The target is an acyl carrier protein from Streptomyces: MAASETATLLDEERLRIKELVCGILELNAADVTDDSLFQAELGADSLSLLEVQAVLEQEYNVSLEDLELSDMTNLAALYAAVAGARGPAE

The starting nanobody, numbered sequentially along its chain: QVQLQESGGGLVQAGGSLRLSCAASGTIFSTHNNGWYRQAPGKEREFVATIFKSGITYYADSVKGRFTISRDNAKNTVYLQMNSLKPEDTAVYYCAVRKRGERLTRYWGQGTQVTVSS

Backbone model:
């Protein structure tokens, strides 16, 4: 619970997350905004979101086990989840 | 028409190893991210491992360090090497490929049974 709500990711980290998610969902990054809804708008299913979670955990060496699939709504939510799990940007 | 065929399942004692294969026709694995999934009786299908078209691999926490996904592009085949098997790994294992048209569609093989006895 002590994860900072003000923790942020570096611009390059946000770009990397977007690239990974677009690869999993077979999307062009130009078609995706931070607010684009993964399931309703981008066609993600629950297995794709579990894959995203595993990829992010491995890439950033964090635990996201508290992140519910229903909370994985868009890129902005993922940025916040990764930032919260890591703490201050390095 | 995309067709995926898994093979290599069987019965094995805990601590043992198996190698699963997934051969594809109607798609080319090297142009997509590909994955292995599993479904135990009475449970939801879950993610096991993925290999990106770049060759980079990712794993579910429950199998990390024990399972290895790989791809042979010449044979259009994806493999899952499963070591240090546990009874909890008992499931039907499926390979899958995703393709995007208007929406993301996942194509599944028929599955191959893996049973790990204690």

All structures and binding outcomes described here were computed rather than measured.

## Trial 1: Positions 58 and 100

The Y58F + R100E variant's predicted affinity fell sharply, so the starting design remained the template. The binder's Tyr58 had hydrogen-bonded to target Glu59, and its Arg100 to the target backbone at Leu25, Glu26 and Leu42. The variant could not be placed reliably, but glutamate cannot donate those backbone bonds and may repel Glu26.

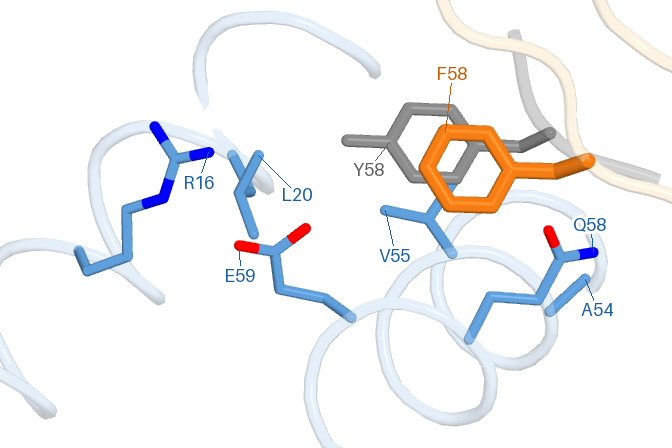
Y58F near target Val55, Gln58 and Glu59, with the old side chain gray, the new one orange and target residues blue. Only one of the repeated predictions is pictured each time, with dashes for its possible hydrogen bonds; some don't hold up in repeat predictions, and the text doesn't count them.

## Trial 2: Positions 50 and 52

With T50I + F52L in place, the binder was predicted to far outperform the template, and replaced it. Ile50 lost threonine's hydrogen bond to target Glu51 but still rested against it, while Leu52 kept phenylalanine's contact with target Ile24. Elsewhere, binder Arg106 gained a salt bridge to Glu51, so the swaps may have helped partly by letting other residues settle differently.

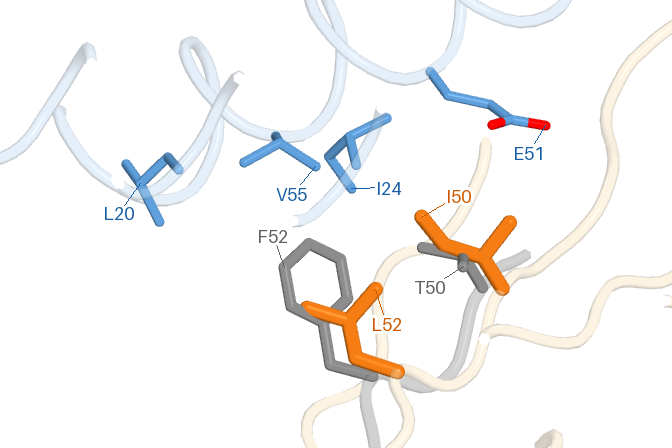
T50I + F52L beside target Ile24 and Glu51.

## Trial 3: Positions 58 and 59

The short version for Y58W + Y59N: likely better binding, and both swaps were kept. Trp58 gave up the hydrogen bond to target Glu59 but reached target Leu20, perhaps covering more nonpolar surface. Asn59 preserved a backbone hydrogen bond to target Gln58, which needs no particular side chain.

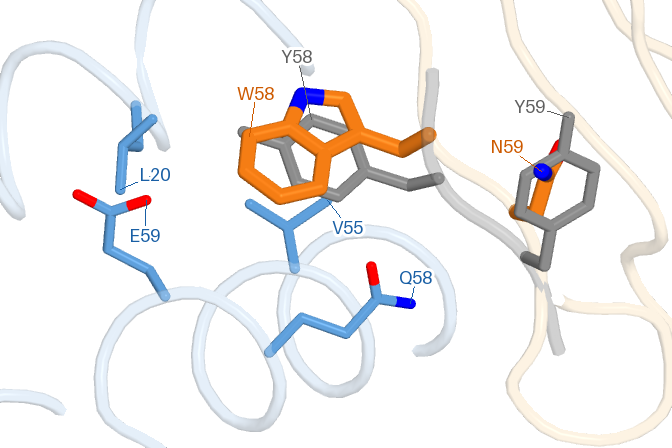
Y58W + Y59N with target Leu20, Val55, Gln58 and Glu59.

## Trial 4: Positions 32 and 106

Modelled binding of H32A + R106F was weaker than the template's. Phe106 still lay against target Leu47 but could not replace arginine's salt bridges to target Asp45 and Glu51, a plausible cost. Ala32 lost only a glancing contact with target Glu26.

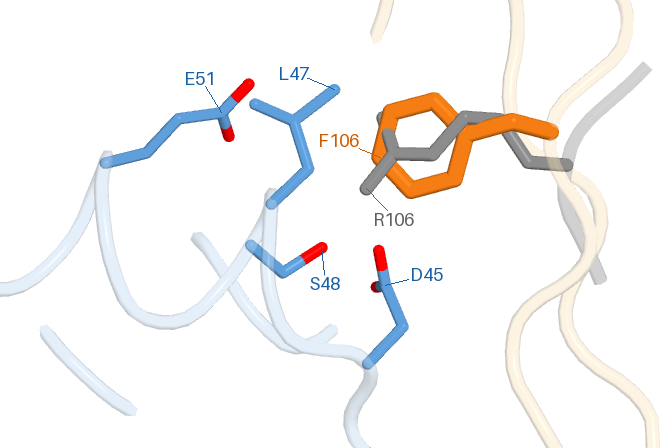
R106F among target Asp45, Leu47 and Glu51.

## Trial 5: Positions 53 and 100

Following K53F + R100L, predicted affinity dropped steeply. Phe53 made fuller contact with target Glu26 than lysine had, but Leu100 lost arginine's hydrogen bonds to the target backbone and found no lasting replacement. Binder Leu104 also lost contacts, suggesting that the CDR3 loop had loosened.

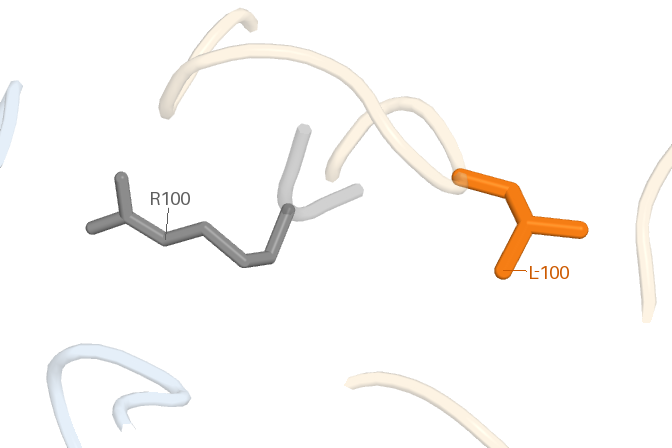
R100L, with the old binder laid onto the new pose and no target residue close enough to draw.

## Trial 6: Positions 50 and 103

The I50L + R103H variant's computed affinity decreased. Leu50 leaned on target Ile24 instead of Glu51, while His103 touched target Gly43 as arginine had. Side-chain shape at position 50 may matter, though neither swap was tested alone.

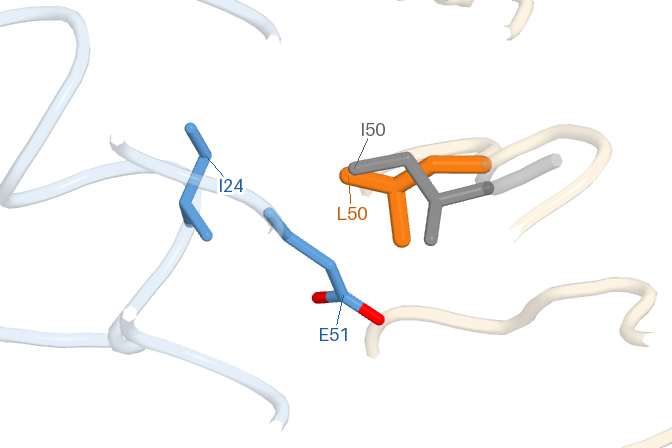
I50L near target Ile24 and Glu51.

## Trial 7: Positions 33 and 98

With N33V + R98H, the binder was predicted to underperform the template. Val33 could not make asparagine's hydrogen bonds to the target backbone at Gly23 and Ile24, and His98 lost arginine's salt bridge to target Glu51. Either swap could have contributed.

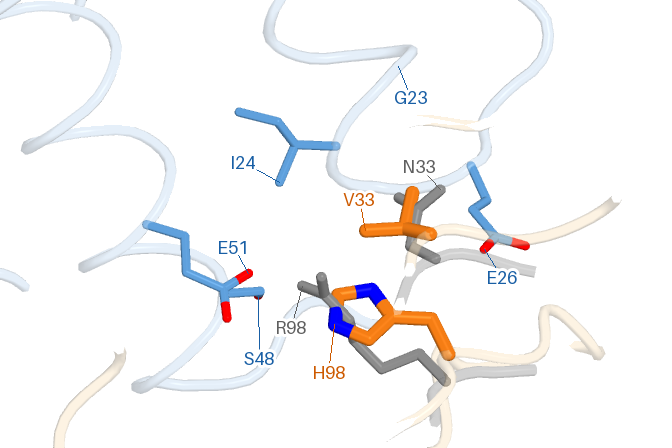
N33V + R98H with target Gly23, Ile24, Glu26 and Glu51.

## Trial 8: Positions 98 and 104

In brief, R98G + L104F meant likely worse binding. Gly98 gave up the salt bridge to target Glu51 and may have made the loop more flexible. Phe104 kept leucine's backbone hydrogen bond to target Gly43 but lost contact with target Leu25.

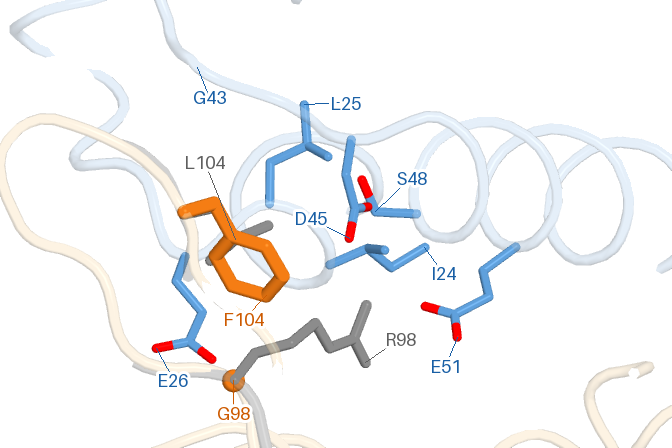
R98G + L104F near target Leu25, Gly43 and Glu51.

## Trial 9: Positions 53 and 106

For K53A + R106Y, predicted binding was much weaker than the template's. Lys53 had only grazed target Glu26, so alanine removed little direct contact. Tyr106 stayed against target Leu47 without the salt bridges to Asp45 and Glu51, again suggesting that this acidic patch favors a positive partner.

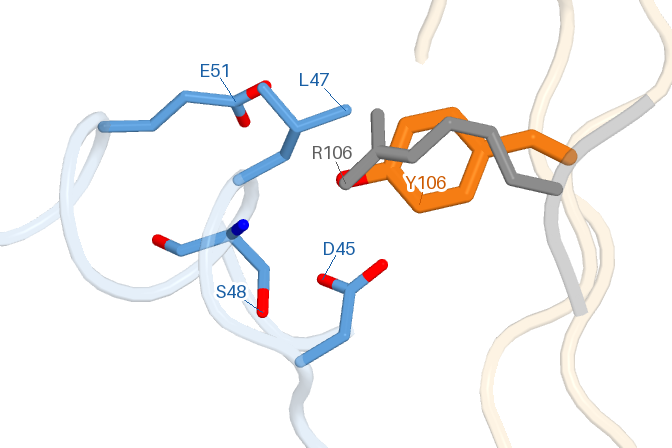
R106Y beside target Asp45, Leu47 and Glu51.

## Trial 10: Positions 52 and 98

After L52I + R98N, predicted affinity held about level, and the template stayed. Ile52 only brushed target Gly23, where leucine had sat closely. Asn98 lost the salt bridge to target Glu51, while binder Trp58 gained a hydrogen bond to target Glu59. Arg98's bridge therefore seemed dispensable, at least in this pairing.

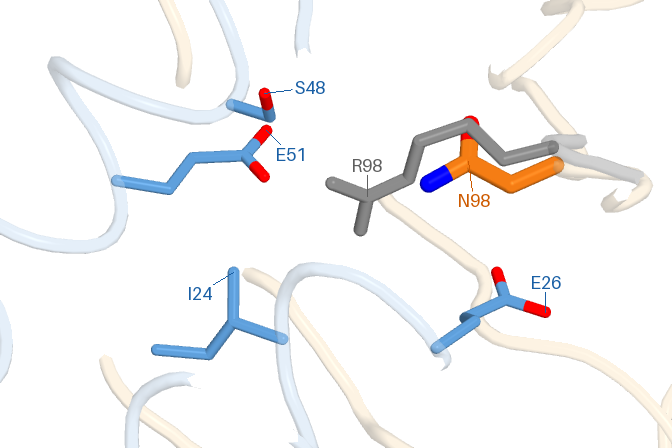
R98N near target Ile24, Glu26 and Glu51.

## Trial 11: Positions 52 and 106

The L52M + R106K variant's modelled affinity decreased greatly. Met52 touched target Gly23 as leucine had. Lys106 kept the salt bridge to target Asp45 and hydrogen-bonded to Ser48, but lost Glu51 and Leu47. Charge alone may be insufficient, since arginine's broad tip can span acidic residues more readily.

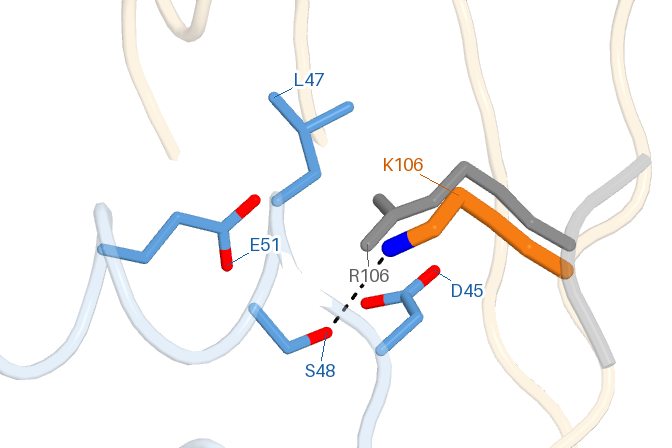
R106K with target Asp45, Leu47, Ser48 and Glu51.

## Trial 12: Positions 52 and 104

Carrying L52K + L104F, the binder fell far short of the template in predicted binding. Leu52 had lain against target Gly23, and Leu104 against target Leu25 and Glu26. No dependable binding arrangement emerged, so a penalty for burying lysine's charge is only a guess.

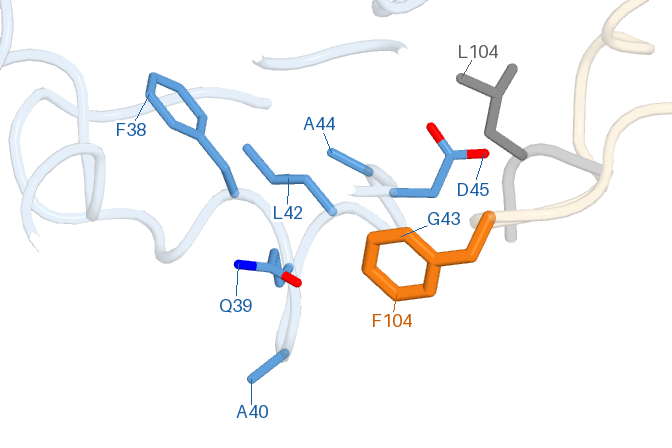
L104F near target Gln39, Gly43 and Asp45, with the variant laid onto the template's pose.

## Trial 13: Positions 29 and 101

The verdict on F29L + G101E: likely better binding, and both swaps entered the template. Neither position touched the target consistently before or after, so the contacts did not explain the gain.

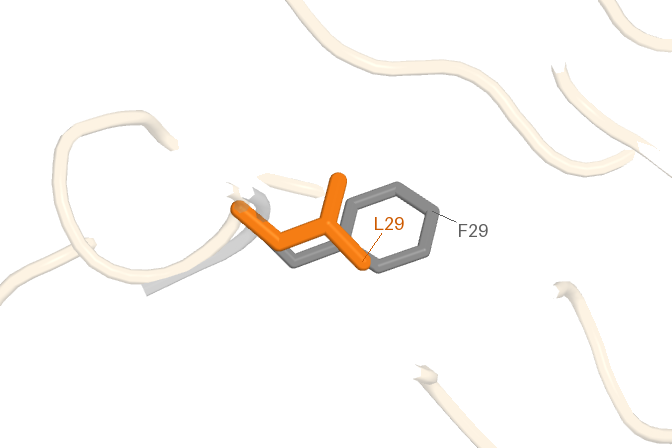
F29L, with no target residue near enough to draw.

## Trial 14: Positions 58 and 103

Computed binding of W58K + R103N was far weaker than the template's, and the variant's position on the target was uncertain. Trp58 had covered target Val55, Gln58 and Glu59, whereas Arg103 had merely skimmed target Gln39 and Gly43. Losing the broad aromatic ring may have been the larger cost.

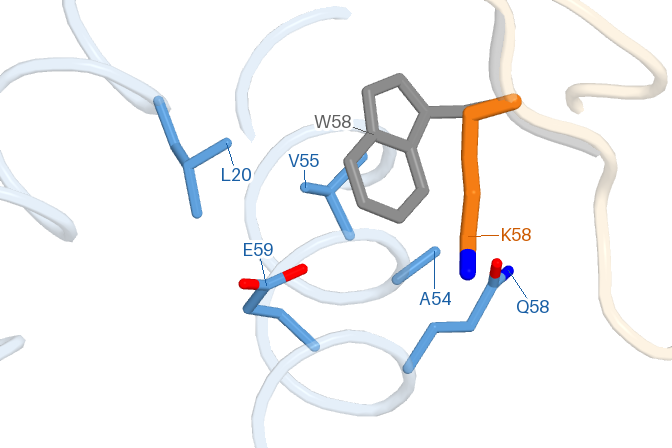
W58K near target Val55, Gln58 and Glu59, with the variant laid onto the template's pose.

## Trial 15: Positions 32 and 56

Following H32Y + I56S, expected affinity decreased. Tyr32 grazed target Glu26 as histidine had, and position 56 still made no lasting contact. The effect may have been indirect, as binder Arg98 lost its bonds to target Ile24 and Glu51.

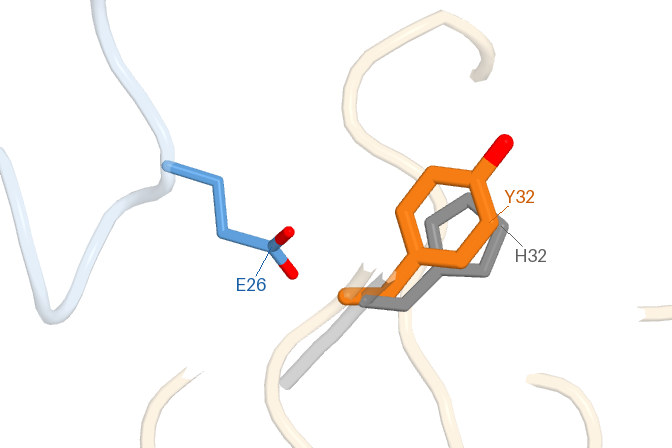
H32Y beside target Glu26.

## Trial 16: Positions 50 and 98

The I50V + R98Y variant's predicted affinity declined. The smaller Val50 no longer reached target Glu51. Tyr98 replaced arginine's salt bridge to that residue with a hydrogen bond and lost the bond to target Ile24's backbone. Together, the swaps may have loosened the fit around Glu51.

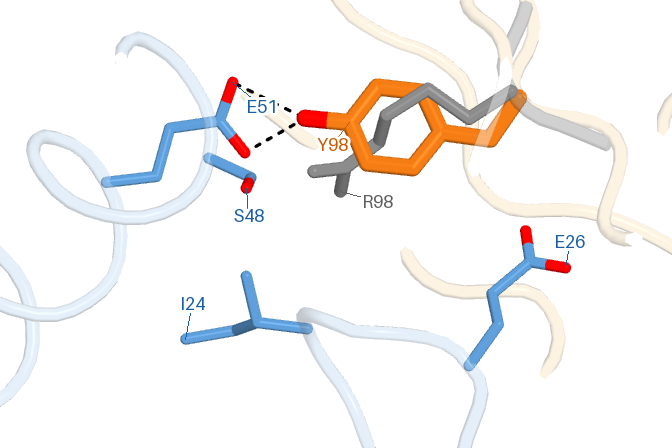
R98Y near target Ile24 and Glu51.

## Trial 17: Positions 33 and 104

With N33H + L104Y in place, the binder was predicted to trail the template by a wide margin. Asn33 had hydrogen-bonded to the target backbone at Gly23 and Ile24, and Leu104 had rested on target Glu26. The larger rings may have crowded this region, but no reliable model of the complex showed how.

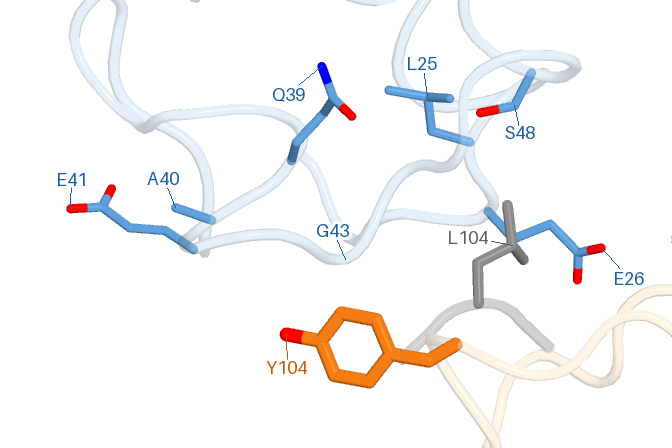
L104Y near target Leu25, Glu26 and Gly43, with the variant laid onto the template's pose.

## What the predictions favor

The best design carried F29L + T50I + F52L + Y58W + Y59N + G101E and was predicted to bind far better than the start, with a confidently modelled interface.

Its sequence: QVQLQESGGGLVQAGGSLRLSCAASGTILSTHNNGWYRQAPGKEREFVAIILKSGITWNADSVKGRFTISRDNAKNTVYLQMNSLKPEDTAVYYCAVRKREERLTRYWGQGTQVTVSS

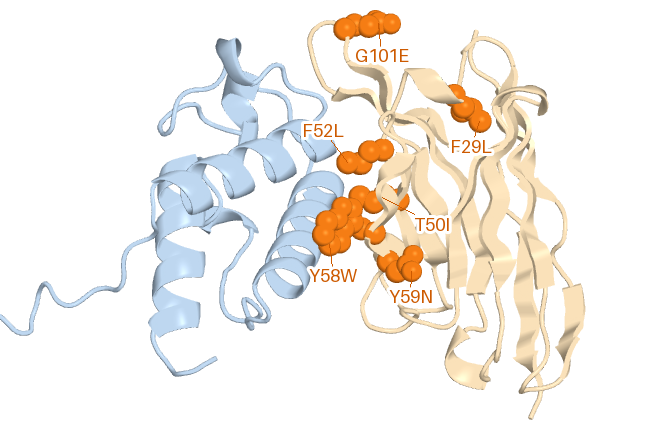
The final complex, with the target pale blue, the binder pale orange and side chains that differ from the start as orange spheres.

Because swaps came in pairs, preferences at single positions are inferences. The predictions favor arginine at binder position 106, spanning target Asp45 and Glu51, and hydrogen-bond donors facing the target's backbone: Arg100 for Leu25, Glu26 and Leu42, and the compact Asn33 for Gly23 and Ile24.

Around these anchors, they favor well-fitted hydrophobic side chains: Ile50 against target Glu51, Leu52 against target Gly23 and Ile24, Trp58 over target Val55, Gln58 and Glu59, and Leu104 beside target Glu26. The binder's Tyr37, Phe47 and Trp108 covered target Leu47, Glu51 and Ala54 but were never varied. Binder position 98 accepted asparagine in one pairing, though variants with histidine, glycine or tyrosine there fared worse.

The swaps to avoid, on these predictions, are those that remove the binder's Arg100, Arg106 or Asn33, reshape Ile50, put lysine at 52 or 58, or place an aromatic ring at 104.